Researcher: The target is small ribosomal subunit protein bS20 from Lentisphaerota, or possibly one domain of it. Its site is mostly helical, rich in lysine and arginine, with some hydrophobic side chains among them. The binder is a nanobody.

Target sequence: MPNTPSAKKRLRSDVRRRFINRAHKSRVKTSEQRLTTAIEAADADAAKAALVVCFAELDRAAKHGTIHKNKADRKKQRLSLRVNKLA

Starting nanobody: QVQLQESGGGLVQAGGSLRLSCTTSGFTDDDYADSWFRQAPGEEREFVGEIDKDGLTTRYADSVKGRFTISRDNAKNTFYLQMNSLKTEDTAVYYCARWDFWGPTGDGLEAYDPWGQGTQVTVSS

The predicted pose of the binder on its target:
Amino acid sequence: MPNTPSAKKRLRSDVRRRFINRAHKSRVKTSEQRLTTAIEAADADAAKAALVVCFAELDRAAKHGTIHKNKADRKKQRLSLRVNKLA
Amino acid sequence: QVQLQESGGGLVQAGGSLRLSCTTSGFTDDDYADSWFRQAPGEEREFVGEIDKDGLTTRYADSVKGRFTISRDNAKNTFYLQMNSLKTEDTAVYYCARWDFWGPTGDGLEAYDPWGQGTQVTVSS
């Protein structure tokens, strides 16, 4: 039942967790948008630079538990393939 | 809420071809990949292949490489499994499933949500 002391503590922790997760989601999405823009412009140097930022944001999100490390690693592989096709 | 529905299953002779469709409904702005799995009687579901949201990247299980092709038509909200050079060991229920990057945290099959209900493919000798 959500009104017990343990349930109330869990609810407050869930609210803080959702806020942190939204922040990580936004940072990851923003970095990926910049990468997509560089790829669409066929700008290999900009795409490689944007890829480094994507990796950093994915690693940060995984460290804070927003996503599983395996999802972060799979996403990195997918993004790398997109950039490599540009070369 | 996203939903998936397979179609196109049936009976086909070995060496033949069959095309499965998976229609998606619902909206997400999340990144995702869409996958085909299959399950033969008495066996666990196994990965067949996947296609990214934009249709540019595909990946296949070794057992189907060169014979199966995944494609998508986002205007129709549909992705496909073209199966060529079918073998009797390809007989299974085929499922489509979504890997939503921001969806469930889990390993293996638990990383996929939602799943379709499945369509039977039977390859006769």

How do the two meet at the outset?

Modeller: Every structure and binding effect discussed here is computed, not measured. In the binder's CDR1 loop, Asp29, Asp30 and Asp31 form salt bridges among target Lys25, Lys29, Lys75 and Arg78. In CDR2, Glu50 pairs with target Arg74 and Asp52 with target Arg78. CDR3 lays the rings of Trp99, Phe101 and Trp102 against the site.

Researcher: What does Trp102→Phe do in CDR3?

Modeller: Predicted binding is reduced. The tryptophan rests against target Lys25, Val28 and Ile67, whereas the phenylalanine variant cannot be placed reliably. The smaller ring may cover that patch less well while offering nothing in return.

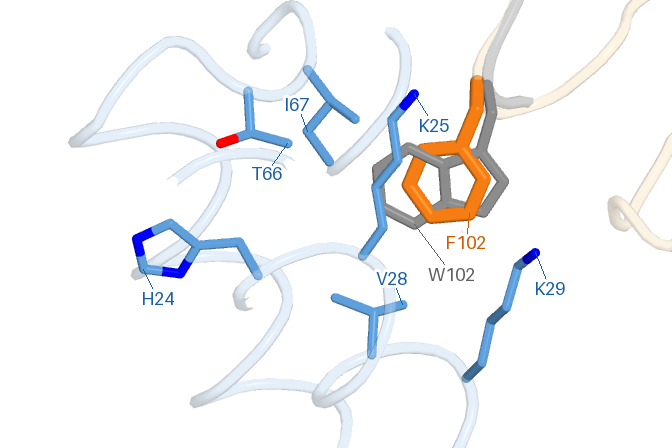
Trp102→Phe, with the old side chain in gray, the new one in orange, and target residues including Lys25, Val28 and Ile67 in blue. These views use one predicted model apiece and draw its polar contacts as dashes; the text goes by what most predictions agree on, which may be fewer bonds.

Researcher: And an acid there, Trp102→Glu?

Modeller: Predicted binding is about unchanged, so the starting design remains the running best. Glutamate trades the ring's packing for a salt bridge to target Lys25. Binder Asp29 and Asp30 lose their salt bridges, while binder Trp99 gains packing against target Arg78, and binder Thr105 against target Lys71. These changes may roughly cancel.

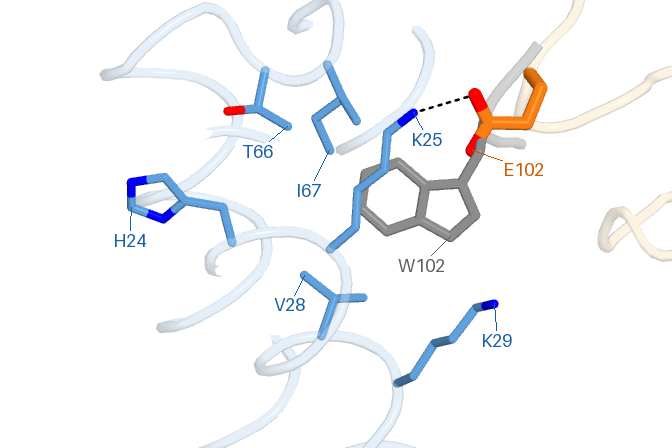
Trp102→Glu beside target Lys25, Val28, Lys29 and Ile67.

Researcher: What about its neighbour, Phe101→Trp?

Modeller: That variant comes out behind in the prediction. Phenylalanine nestles among target Leu58, Ile67, Lys71 and Lys75, with a backbone hydrogen bond to Lys71. Tryptophan yields no dependable arrangement, perhaps because its larger ring fits this spot less well.

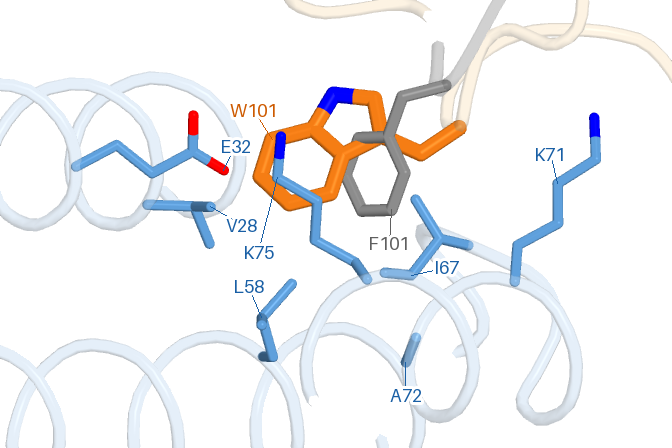
Phe101→Trp with target Leu58, Ile67, Lys71 and Lys75.

Researcher: In CDR2, how does Thr57→Leu fare?

Modeller: It is a predicted gain and becomes the running best. Threonine only grazes target Leu81 and Lys85, while leucine settles against target Arg78 and Leu81. Arginine has a hydrocarbon stretch below its charged tip, and that stretch, together with the nearby leucine, probably suits a longer nonpolar partner.

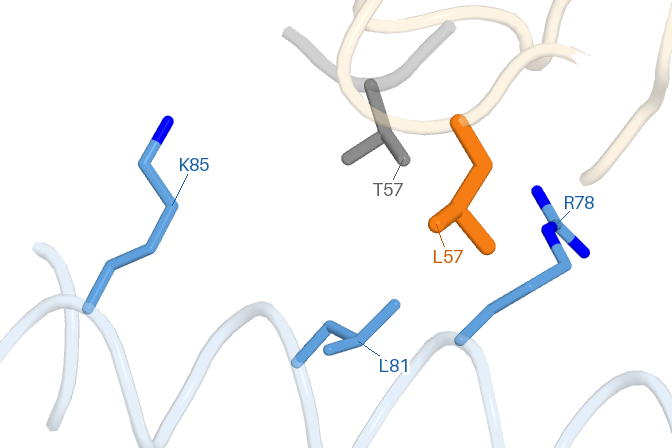
Thr57→Leu near target Arg78, Leu81 and Lys85.

Researcher: With Leu57 carried forward, what follows from Asp31→Tyr in CDR1?

Modeller: A large predicted loss. The aspartate sits near the like charge of target Glu32, but it also forms salt bridges with target Lys75 and Arg78. Tyrosine removes the charge and adds bulk, and either could matter. The resulting complex is too uncertain to read contacts from.

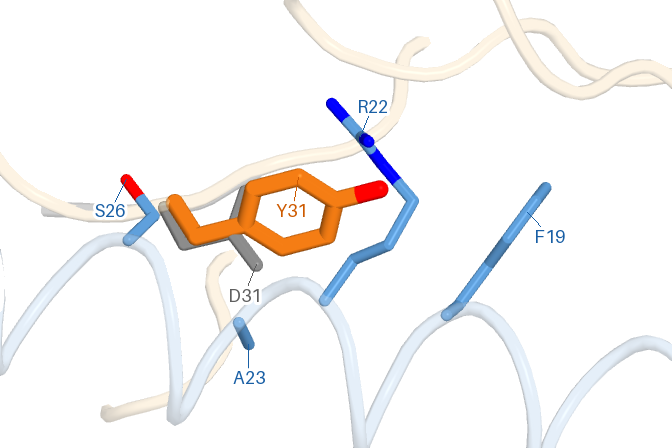
Asp31→Tyr, with the old binder laid onto the new pose, and target Phe19, Arg22, Ala23 and Ser26.

Researcher: Back in CDR3, what about Trp102→Gln?

Modeller: This mutation is expected to hurt. The ring that lies on target Lys25, Val28 and Ile67 is gone, and no convincing placement emerges. Glutamine resembles glutamate without the charge, which suggests that a salt bridge can compensate for losing tryptophan where a neutral amide cannot.

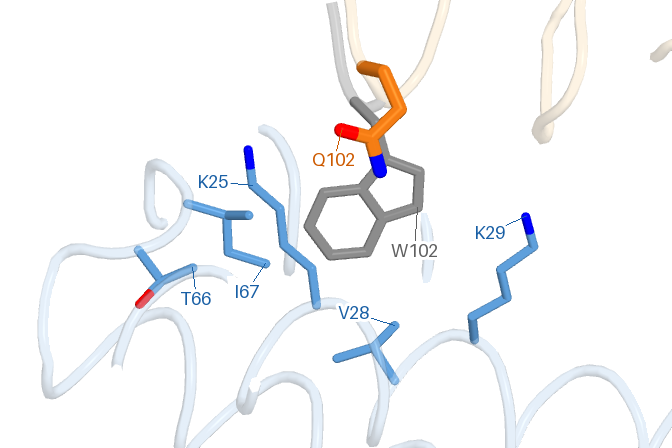
Trp102→Gln alongside target Lys25, Val28, Thr66 and Ile67.

Researcher: What happens with Glu50→Gln in CDR2?

Modeller: Predicted binding is sharply reduced. Glutamate makes a salt bridge with target Arg74, and with glutamine the binder's position is unresolved. Since the side chains are close in size, the charge is the likely reason in this design.

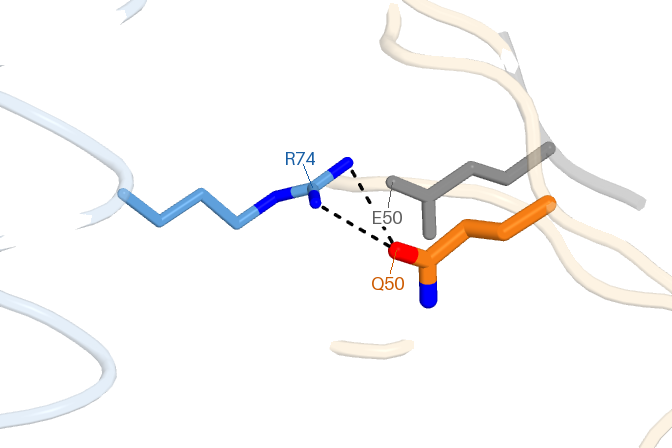
Glu50→Gln and target Arg74.

Researcher: How about a small side chain in CDR1, Asp31→Ala?

Modeller: It falls behind the running best in the prediction. Alanine gives up the salt bridges to target Lys75 and Arg78, makes no lasting contact, and the binder sits differently. With both a small and a large neutral replacement doing worse, bulk alone seems an unlikely explanation.

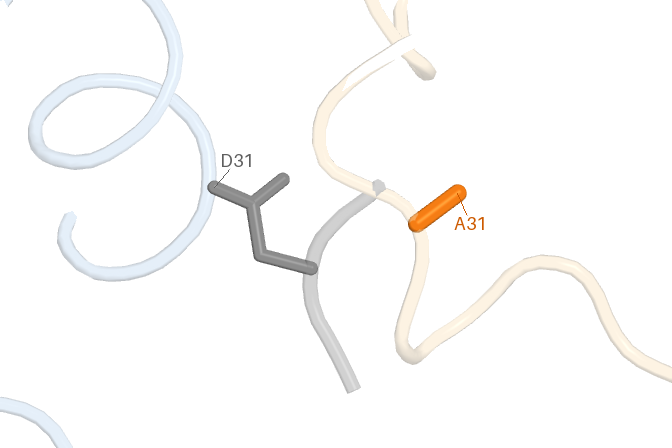
Asp31→Ala, with the old binder laid onto the new pose and no target residue close enough to draw.

Researcher: And Leu57→Arg in CDR2?

Modeller: The result is a predicted loss. Leucine lies against target Arg78 and Leu81, but the arginine variant finds no trustworthy placement. Bringing a positive charge up to target Arg78 plausibly causes repulsion.

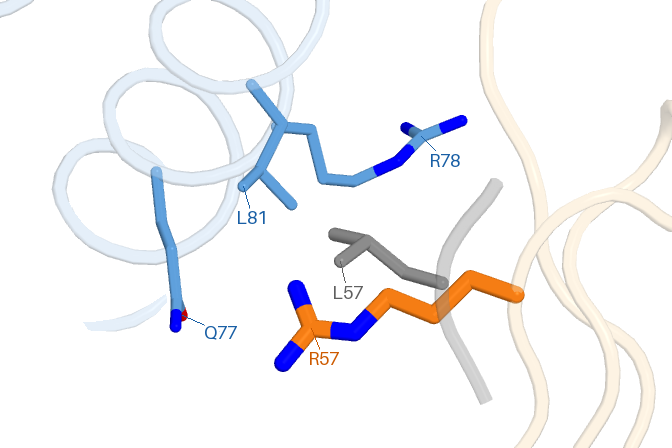
Leu57→Arg near target Gln77, Arg78 and Leu81.

Researcher: What does a ring do there, Leu57→Tyr?

Modeller: It comes out about level in the prediction, so leucine stays. Tyrosine leans on target Arg78 and Leu81, just as leucine does. The position seems to accept either an aliphatic or an aromatic side chain, provided it is uncharged and reaches that surface.

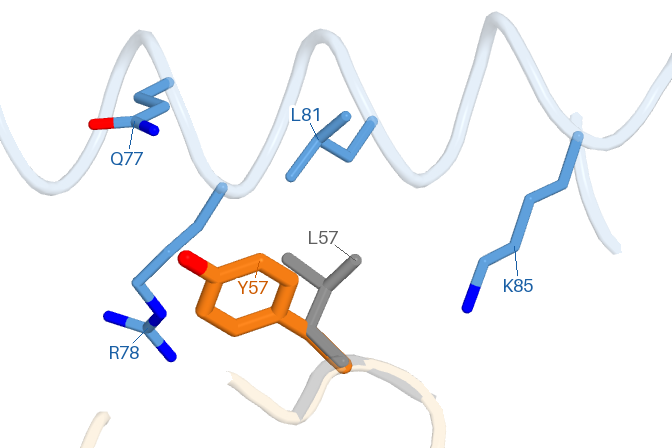
Leu57→Tyr, with the old binder laid onto the new pose, and target Gln77, Arg78, Leu81 and Lys85.

Researcher: How does Pro104→Gly in CDR3 compare?

Modeller: Predicted binding is essentially unchanged, and proline is kept. Either residue only brushes target Lys71. Glycine allows the backbone much more freedom, so the proline ring appears to contribute little here.

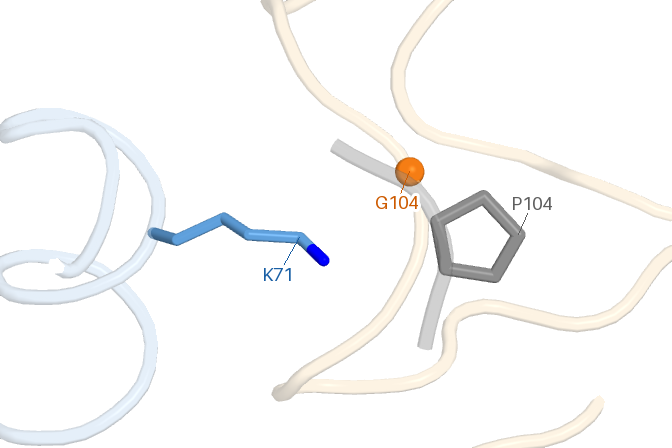
Pro104→Gly beside target Lys71.

Researcher: And next door, Thr105→Pro?

Modeller: Predicted binding is improved, and Pro105 joins Leu57 in the running best. Neither threonine nor proline keeps a steady hold on the target, so the contacts do not explain it. Proline restricts the backbone and might favor a useful loop shape, but that is conjecture.

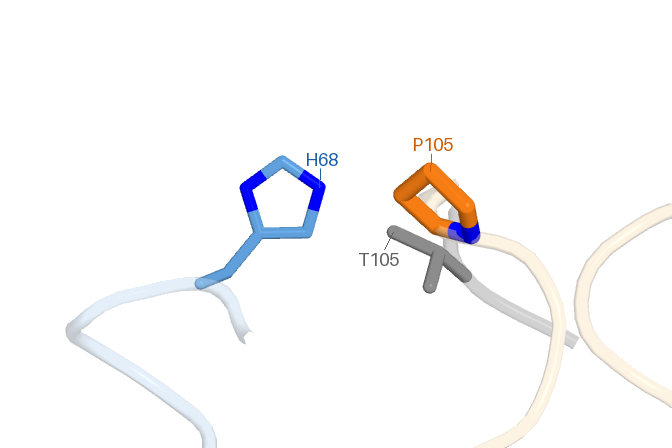
Thr105→Pro with target His68.

Researcher: On that design, what does Asp54→Asn do in CDR2?

Modeller: It comes out far behind in the prediction. Neither side chain touches the target consistently, but contacts shift elsewhere. Binder Asp30 loses its salt bridge to target Lys29, and binder Asp52 and Leu57 lose packing against target Arg78 and Gln77, respectively. Hydrogen bonds appear from the backbone of binder Leu56 to target Lys85 and from binder Tyr112 to target Arg74. Charges act over a distance, so the aspartate may help position the loop on this positive surface.

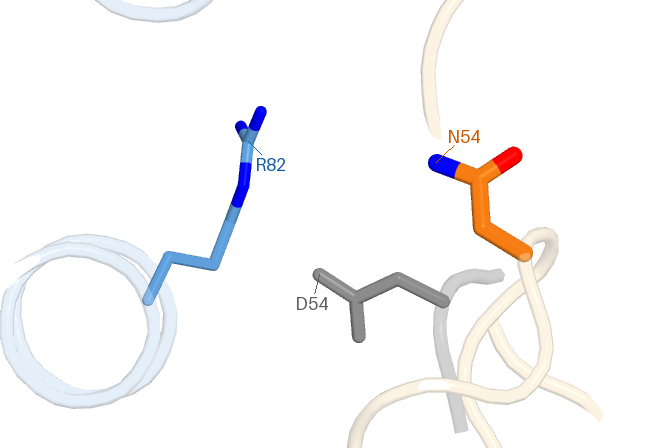
Asp54→Asn and target Arg82.

Researcher: What about Phe101→Trp now that Leu57 and Pro105 are present?

Modeller: Again, predicted binding is reduced. This time the tryptophan can be placed: it keeps the packing against target Ile67, Lys71 and Lys75 and adds Arg74, but loses Leu58 and the backbone hydrogen bond to Lys71. That suggests the fit of the ring matters more than its area.

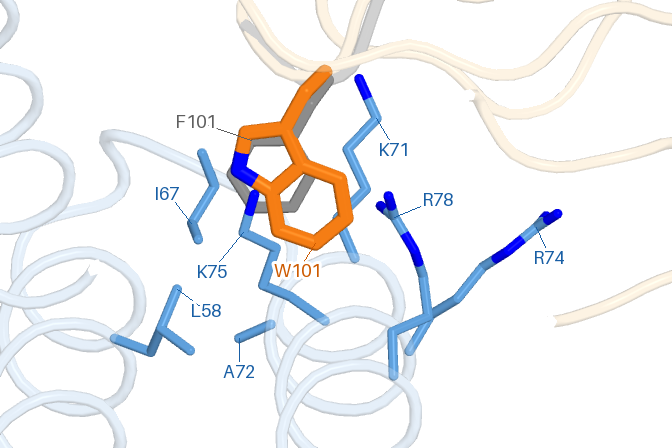
Phe101→Trp among target Leu58, Ile67, Lys71, Arg74 and Lys75.

Researcher: In CDR2, how does Asp52→Trp turn out?

Modeller: It is expected to hurt badly. Aspartate both lies against target Arg78 and pairs with its charge, while tryptophan keeps only the packing. Binder Asp30 also loses its bridge to target Lys25 and approaches the like charge of target Glu32, and binder Leu57 leaves target Gln77. New packing of binder Asp31 against target Arg78 and a backbone hydrogen bond from binder Leu56 to target Lys85 apparently do not compensate.

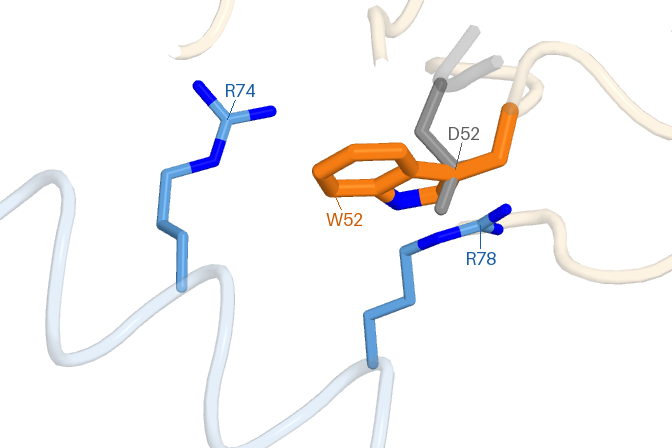
Asp52→Trp beside target Arg74 and Arg78.

Researcher: And something small and polar, Asp52→Ser?

Modeller: That too brings a large predicted loss. Serine cannot replace the salt bridge to target Arg78, and the complex has no well-defined arrangement. Taken with the tryptophan variant, this points to the negative charge as the important feature.

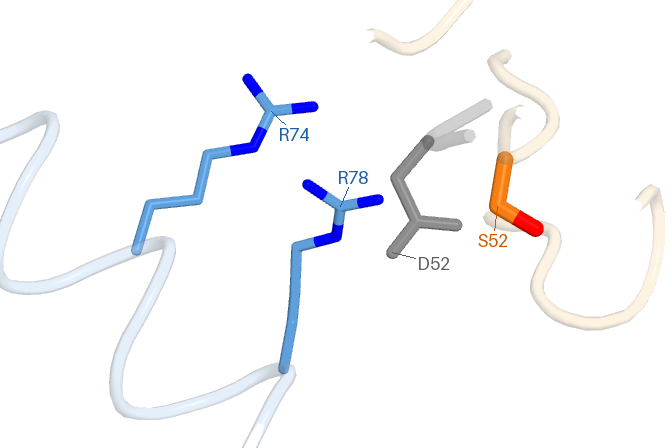
Asp52→Ser with target Arg74 and Arg78.

Researcher: What does Trp99→Lys do in CDR3?

Modeller: It comes out ahead in the prediction and becomes the running best. Tryptophan rests on target Lys71, whereas lysine has no persistent contact. Elsewhere, binder Leu56 gains packing against target Arg78 and binder Leu57 against target Arg74, while binder Glu50 loses its salt bridge to that same Arg74. Removing the bulky ring may let CDR2 settle differently; nothing shows that the added positive charge itself helps.

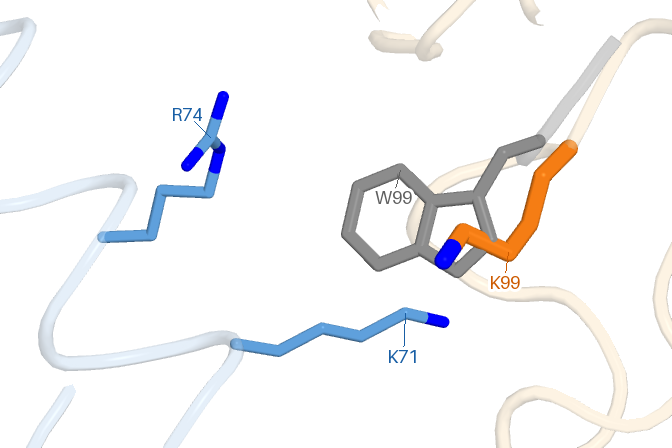
Trp99→Lys near target Lys71 and Arg74.

Researcher: Which design is best overall?

Modeller: The one carrying Thr57→Leu + Trp99→Lys + Thr105→Pro. It comes out far ahead of the start in the prediction, and its interface is modelled with confidence.

Final nanobody: QVQLQESGGGLVQAGGSLRLSCTTSGFTDDDYADSWFRQAPGEEREFVGEIDKDGLLTRYADSVKGRFTISRDNAKNTFYLQMNSLKTEDTAVYYCARKDFWGPPGDGLEAYDPWGQGTQVTVSS

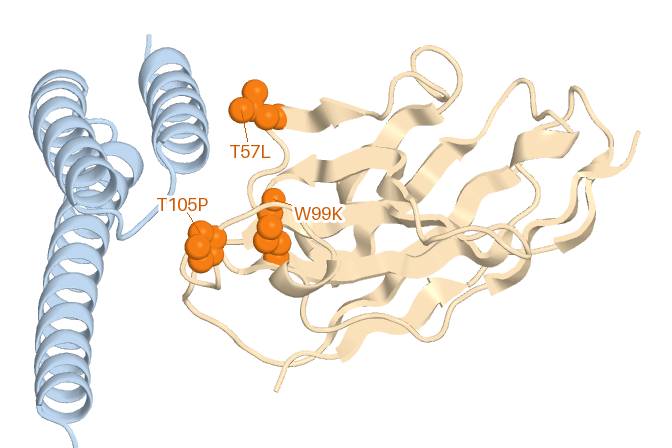
The whole final complex, with the target in pale blue, the binder in pale orange, and the changed side chains Leu57, Lys99 and Pro105 as orange spheres.

Researcher: So what does this target want from a binder?

Modeller: The predictions favor acidic side chains facing its lysines and arginines. In the final design, binder Asp29, Asp30 and Asp31 engage target Lys25, Lys29, Lys75 and Arg78, binder Asp52 bridges to target Arg74 and Arg78, and binder Asp54 now pairs with target Arg78 too. Every neutral replacement at binder positions 31, 50, 52 and 54 is a predicted loss, although the Glu50 bridge is absent once Lys99 is present.

They also favor well-fitted packing: binder Phe101 against target Leu58 and Ile67, binder Trp102 against target Val28 and Ile67, and leucine at binder position 57 along target Arg74, Gln77 and Arg78. In earlier designs, tyrosine at 57 and glutamate at 102 do about as well. Binder Pro105 and Lys99 are preferred without steady contacts, so their benefit is probably indirect. Besides neutralizing those acids, the choices the predictions discourage are arginine at 57, tryptophan at 101, and phenylalanine or glutamine at 102.